The target is the mobilization protein of Ornithobacterium rhinotracheale.

Target sequence: MSNKNRKIEIRVDAWDKALIRQKATDLNLSMSEYILRAALGRELPALVDAKQVEAYLLLRQYRLNFMRIKNLLKKGNYSLMIDRIDDLIEKIEKHLNFIENGWKRS

Starting minibinder sequence: MKKLFKFNFKYYKSFDDSNPPEAIIDLFQDLFDELKEMKKEVKTEEEYKLYLEIKDTVIDFKDSFKKIMKK

All structures and binding outcomes here are computed predictions rather than measurements.

Problem: The binder variant Tyr11Leu/Leu31Ile is claimed to beat the starting design, our first template. Agree or disagree?

Solution: Disagree; it is predicted to bind worse. In the template, Tyr11 on helix 1 rests against target Ile99, and Leu31 on helix 2 against target Leu88. Both replacements are hydrophobic, but the variant cannot be placed reliably, so its contacts offer no explanation. The template changes only when a design improves on it.

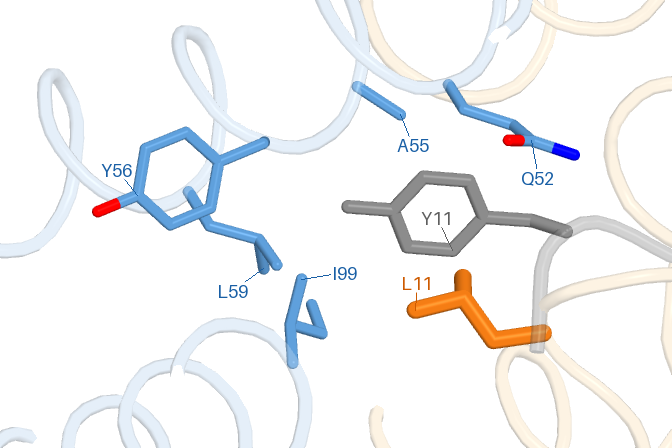
Tyr11Leu laid onto the template's pose near target Ala55 and Ile99, with the old side chain gray, the new one orange and target residues blue. Here and below, any dashes link polar atoms that lie close in one sampled model; the text goes by what most predictions agree on, which may be fewer bonds.

Problem: Glu34Lys/Phe65Trp: good idea or bad idea for binding?

Solution: Neither, really. Predicted binding holds steady, and the template stays. On binder helix 2, Lys34 gives up glutamate's salt bridges to target Arg84 and Lys91, while binder Glu37 gains one to Arg84. On helix 3, the larger Trp65 keeps target Ala55 and Leu58 and adds Leu59. Gains and losses may cancel.

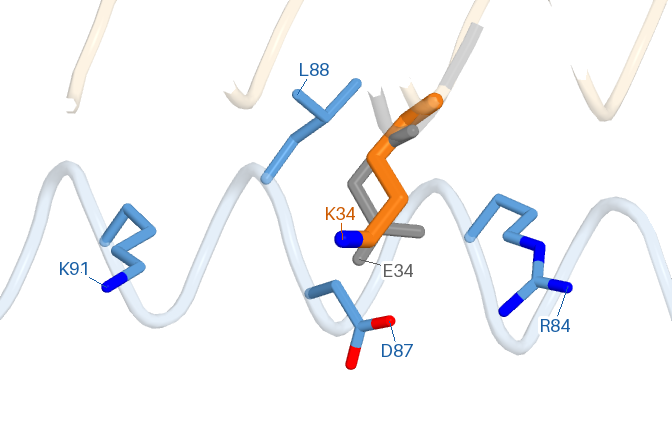
Glu34Lys beside target Arg84, Asp87, Leu88 and Lys91.

Problem: Consider Glu47Tyr/Ile54Ala for the binder. Is it worth it?

Solution: Probably not; binding is predicted to fall sharply. On the template's helix 3, Glu47 lies against target Tyr78 and Met81, and Ile54 against target Ile69 and Ile85. No dependable arrangement emerges for the variant. Alanine may leave a hydrophobic gap, though the bulky tyrosine could also be responsible.

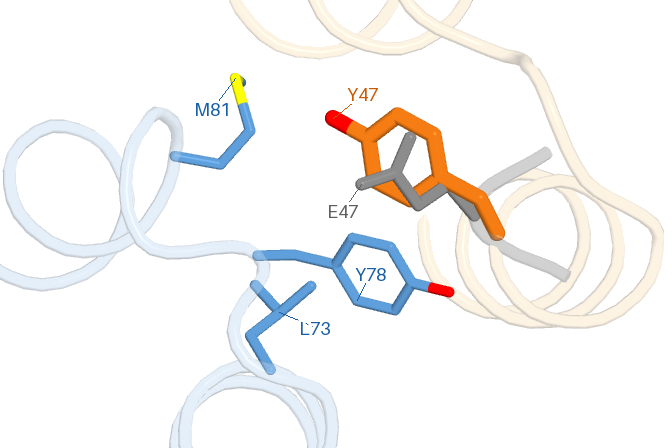
Glu47Tyr with target Leu73, Tyr78 and Met81.

Problem: Does Glu41Pro/Phe61Thr weaken binding?

Solution: Yes, the predicted loss is large, and the binder's placement becomes uncertain. The template's Glu41 forms a salt bridge with target Arg84, while its Phe61 nestles among target Leu58, Leu59, Tyr62 and Ile92. Threonine is probably too small and polar for that patch, and proline both removes a charge and may distort helix 2.

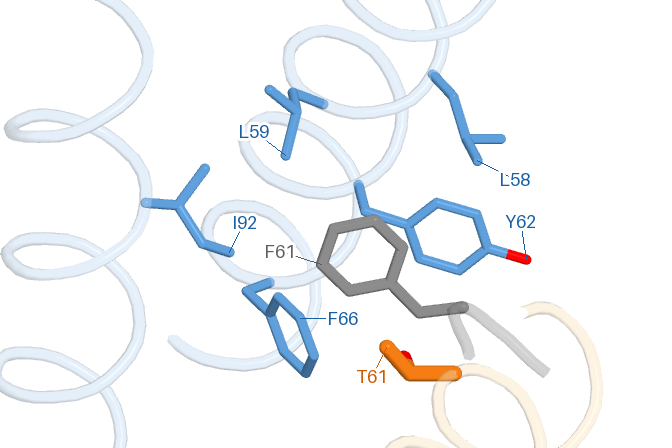
Phe61Thr laid onto the template's pose among target Leu58, Leu59, Tyr62, Phe66 and Ile92.

Problem: Does the Ala23Ser/Asp60Glu variant retain less affinity for the target than the template?

Solution: No, it is predicted to hold far more. Binder Asp60, on helix 3, already leans on target Tyr62; glutamate, one carbon longer, adds a hydrogen bond to it. Ser23 on helix 2 only grazes target His95, as alanine does. The extra reach is a plausible cause, but the binder also shifts, and neither mutation is tested alone. This design becomes the template.

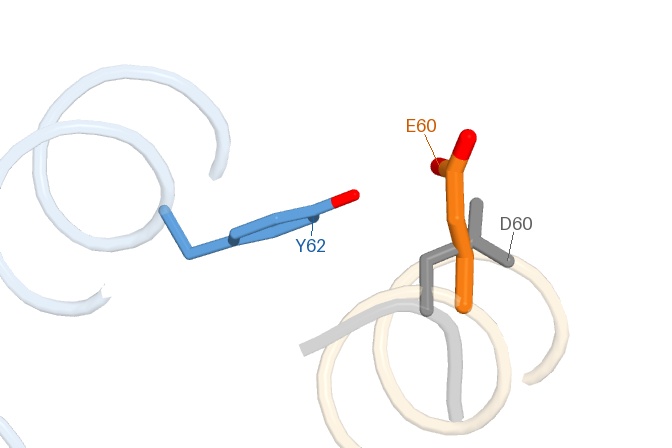
Asp60Glu beside target Tyr62, with the old binder laid onto the new pose.

Problem: The claim is that Glu47Asp/Ser64Lys makes a better binder than the template. Agree or disagree?

Solution: Agree, it is predicted to bind better. The shorter Asp47 lets go of target Met81 but forms a hydrogen bond to target Tyr78. Lys64, on helix 3, keeps serine's contact with target Leu58. The binder resettles, bringing its Pro20 and Pro21 against target His95 and its Ile24 against target Lys91, while its Leu27 leaves target Ile92 and His95. The new bond and the new seating may both help. Both mutations join the template.

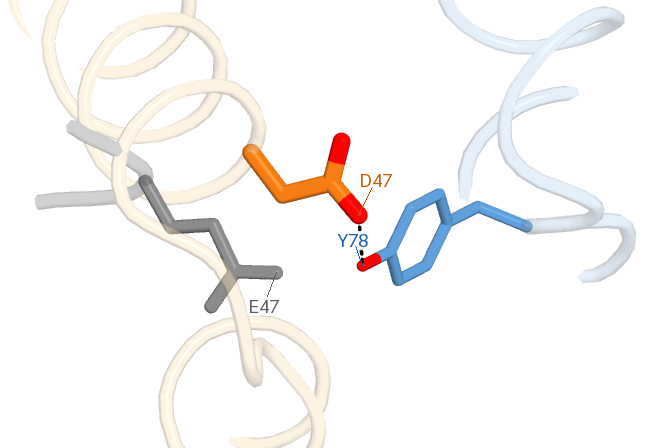
Glu47Asp beside target Tyr78, with the old binder laid onto the new pose.

Problem: Is Pro20Phe/Glu53Gln a good idea or a bad idea for binding?

Solution: A bad idea; predicted binding drops steeply. Early in helix 2, Phe20 meets target Ile99 in place of proline's partners, His95 and Phe98. On helix 3, neutral Gln53 loses glutamate's salt bridge to target Arg68. Binder Pro21 and Ile24 also shed contacts, suggesting that the start of helix 2 is unseated.

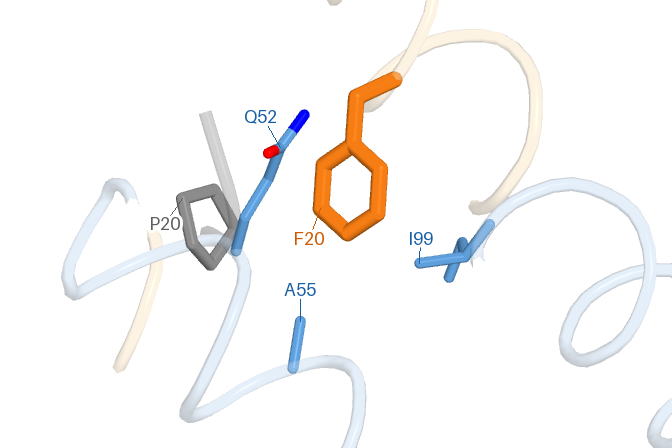
Pro20Phe near target Gln52, Ala55 and Ile99, with the old binder superimposed.

Problem: Would Pro21Thr/Asp30Glu be worth making in the binder?

Solution: Probably not; binding is expected to fall. On helix 2, Thr21 replaces proline's packing against target His95 with a hydrogen bond, and Glu30 turns a marginal contact with target Arg84 into a salt bridge. These apparent gains do not explain the loss. Perhaps proline's rigidity is worth more than the added polar bonds.

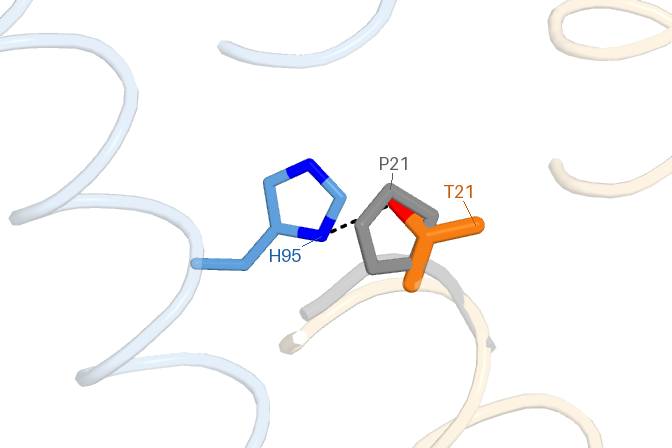
Pro21Thr beside target His95.

Problem: Does Leu27Asn/Met38Thr weaken binding?

Solution: Yes, greatly, in the prediction. On helix 2, Leu27 lies along target Asp87, Leu88 and Lys91, of which asparagine keeps only Lys91. Binder Met38 reaches target Leu73, Tyr78 and Met81, of which threonine keeps only Met81. The more polar replacements probably cover this largely hydrophobic surface poorly.

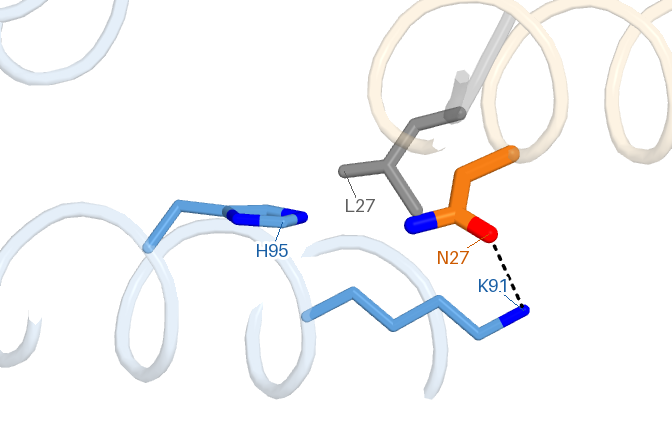
Leu27Asn near target Lys91 and His95, with the old binder superimposed.

Problem: Does the Glu53Leu/Val58Phe variant retain less affinity than the template?

Solution: Yes, its computed affinity is much lower. Leu53 meets target Ile69 but cannot replace the salt bridge to target Arg68. On helix 3, Val58 sits against target Phe66, which the larger phenylalanine hardly reaches as the binder moves. The lost charge, an ill-fitting ring or both may be responsible.

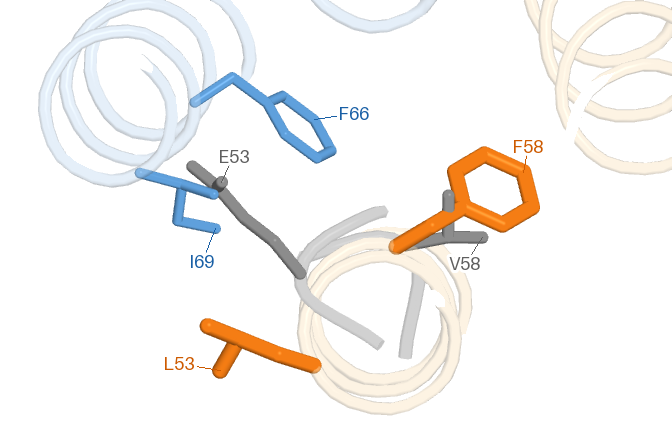
Glu53Leu/Val58Phe near target Phe66 and Ile69, with the old binder superimposed.

Problem: Pro21Val/Ser23Lys is said to improve on the template. Agree or disagree?

Solution: Disagree; it is predicted to bind far worse. The binder adopts a different orientation. Its Val21 loses target His95 and only brushes Ala55, while its Lys23 trades serine's contact with target Lys91 for His95 and Ile99. A backbone hydrogen bond to that histidine apparently cannot make up for the rearrangement.

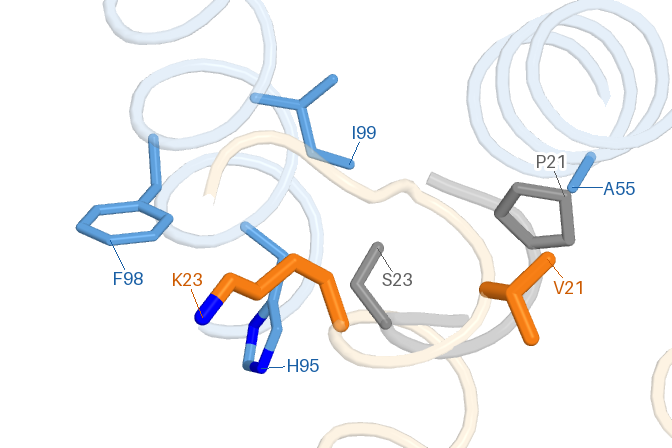
Pro21Val/Ser23Lys near target Ala55, His95, Phe98 and Ile99, with the old binder superimposed.

Problem: Glu34Asp/Lys64Glu: good or bad for binding?

Solution: Bad; modelled binding drops a long way. In this template, Glu34 lies against target Leu80, Met81 and Arg84. Asp34 instead pairs with target Lys91 but comes close to target Asp87, which may repel it. Binder Glu64 keeps target Leu58 and adds a hydrogen bond to Tyr62, yet binder Pro20 and Pro21 both leave target His95.

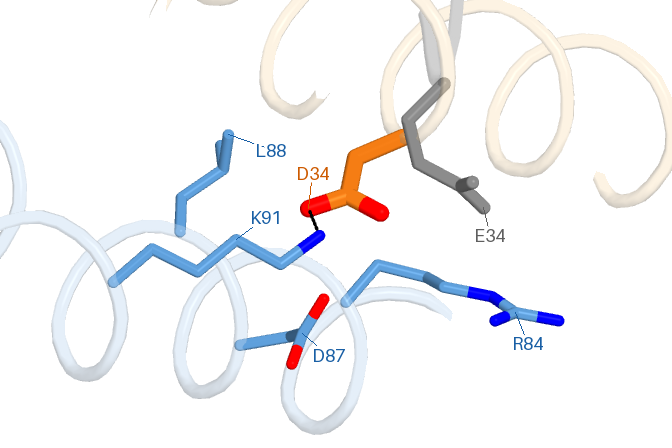
Glu34Asp near target Arg84, Asp87, Leu88 and Lys91, with the old binder superimposed.

Problem: Suppose the binder takes Tyr12Met/Leu31Ile. Is it worth it?

Solution: Probably not; a large fall in binding is predicted. On helix 1, Met12 reaches target Gln52 and Ile99, where tyrosine has no lasting partner. Binder Ile31 keeps target Leu88 but loses Arg84, and binder Pro20 and Pro21 lose their contacts. Both designs so far with Leu31Ile fare worse, perhaps because a side chain branched near the backbone suits this helix less, but neither isolates it.

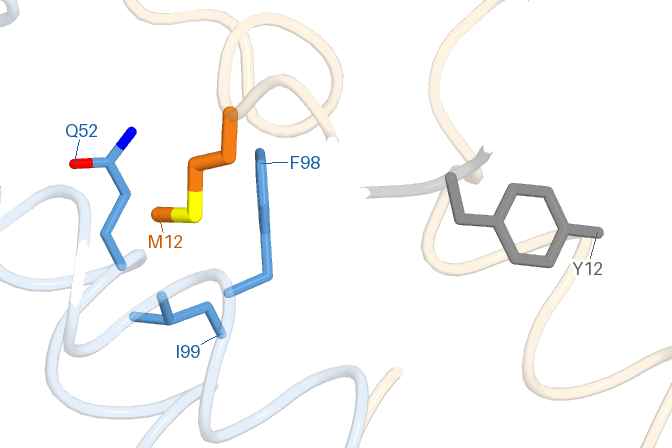
Tyr12Met near target Gln52, Phe98 and Ile99, with the old binder superimposed.

Problem: Does Asp16Glu/Val58Met weaken binding?

Solution: Yes, it is predicted to. On helix 1, Glu16 loses aspartate's faint contact with target Lys94. Binder Met58 still meets target Phe66, and binder Leu31 gains target Ile85 as the chain moves. The contacts give no clear cause, though position 58 may prefer a compact side chain.

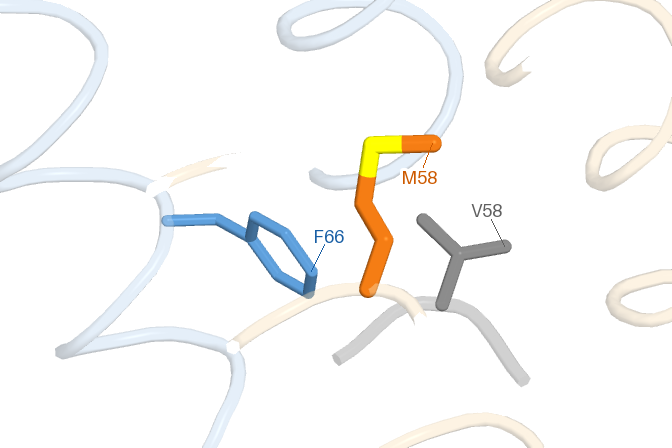
Val58Met beside target Phe66.

Problem: Does the Asp17Gln/Asp47Gly variant retain less affinity than the template?

Solution: Yes, it is expected to retain less. Binder position 17, on helix 1, has no consistent partner either way. Gly47 has no side chain to make aspartate's hydrogen bond with target Tyr78 and scarcely meets it. That loss, perhaps with glycine's tendency to loosen helices, is the likelier explanation.

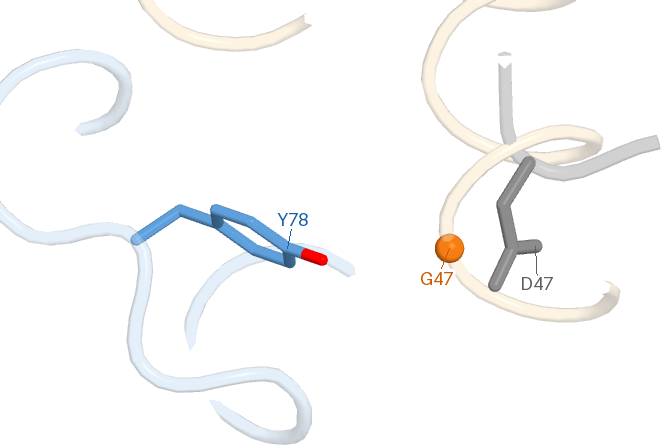
Asp47Gly beside target Tyr78.

Problem: The Tyr12Phe/Lys71Met variant is claimed to be a better binder than the template. Agree or disagree?

Solution: Disagree; its modelled binding is worse. Binder Phe12 settles against target Gln52, Ala55, Tyr56, Leu59 and Ile99, and binder Phe7 joins the interface. At the binder's tail, Met71 loses a glancing contact with target Lys51. Meanwhile binder Pro20 and Pro21 leave target His95, so engaging helix 1 may come at the expense of helix 2.

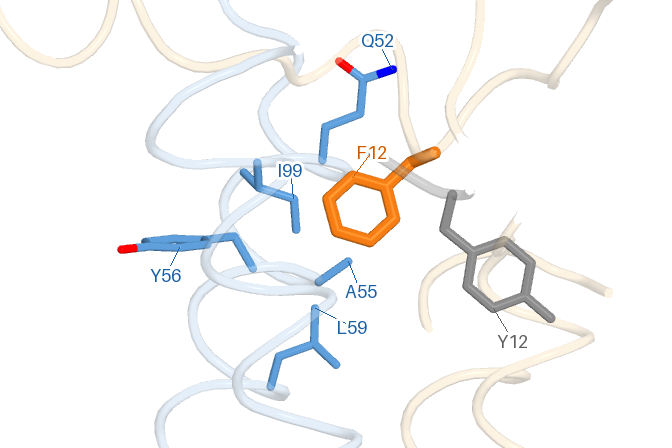
Tyr12Phe among target Gln52, Ala55, Tyr56, Leu59 and Ile99, with the old binder superimposed.

Problem: How about Pro20Asn/Ile24Leu: good idea or bad idea?

Solution: Bad idea; computed binding drops sharply. Asn20 holds neither of proline's partners, target His95 and Phe98. Binder Leu24 keeps target His95 but loses isoleucine's contacts with Lys91 and Ile92. Shape seems to matter at this end of helix 2, although the two effects cannot be separated.

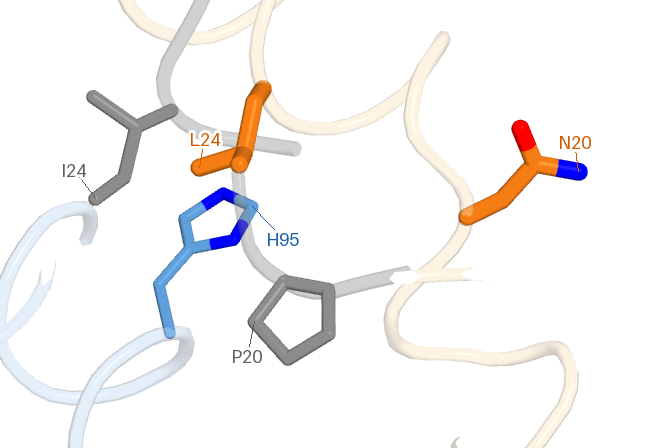
Pro20Asn/Ile24Leu near target His95, with the old binder superimposed.

Problem: Is Ser23Phe/Lys64Ile worth making in the binder?

Solution: Probably not; binding is predicted to fall steeply. The template's Ser23 sits against target Lys91, and its Lys64 against target Leu58. The variant yields no trustworthy complex, leaving the cause open. Phenylalanine may crowd a spot suited to a small residue, or isoleucine may lack lysine's flexible reach.

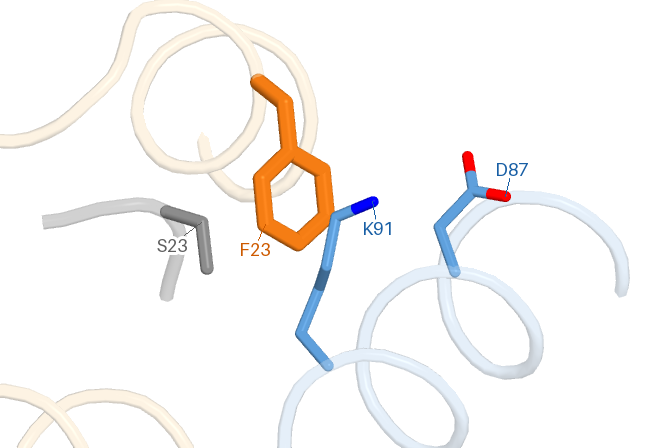
Ser23Phe laid onto the template's pose near target Asp87 and Lys91.

The best design overall carries Ala23Ser/Glu47Asp/Asp60Glu/Ser64Lys. It is predicted to bind far better than the start, with a confidently modelled interface.

Final sequence: MKKLFKFNFKYYKSFDDSNPPESIIDLFQDLFDELKEMKKEVKTEEDYKLYLEIKDTVIEFKDKFKKIMKK

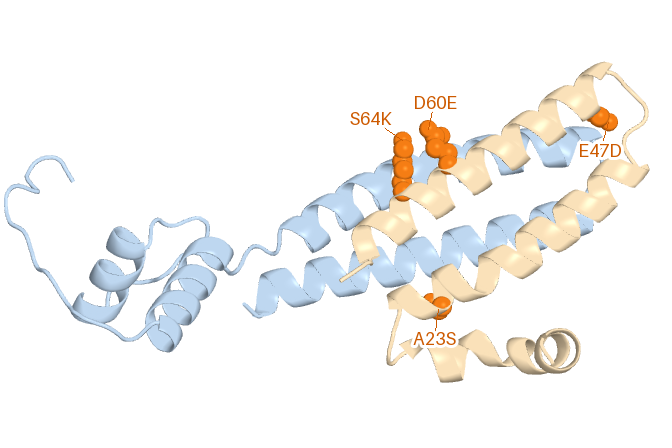
The final complex, with the target pale blue, the binder pale orange and the side chains of Ala23Ser/Glu47Asp/Asp60Glu/Ser64Lys as orange spheres.

The predictions favor a binder that presents a hydrophobic face on helices 2 and 3. On helix 3, that means aromatic Phe61 and Phe65 near target Leu58 and Leu59, compact Val58 against target Phe66, and Ile54 against target Ile69 and Leu73. On helix 2, it means Leu27 and Leu31 around target Leu88, and long Met38 by target Met81. Rigid Pro20 and Pro21, small Ser23 and branched Ile24 seat the start of that helix along the target from Lys91 to Phe98.

Around this core, the favored design has acidic side chains of suitable reach: Asp47 for target Tyr78, Glu53 for target Arg68 and Glu60 for target Tyr62. It also keeps Lys64 beside target Leu58. Because the mutations come in pairs, each single preference remains an inference.

The predictions argue against shrinking the core residues or making them polar, enlarging binder positions 23 and 58, and replacing either interface proline. They also caution against prizing new contacts for their own sake, especially when the start of helix 2 gives up its seat on target His95 in exchange.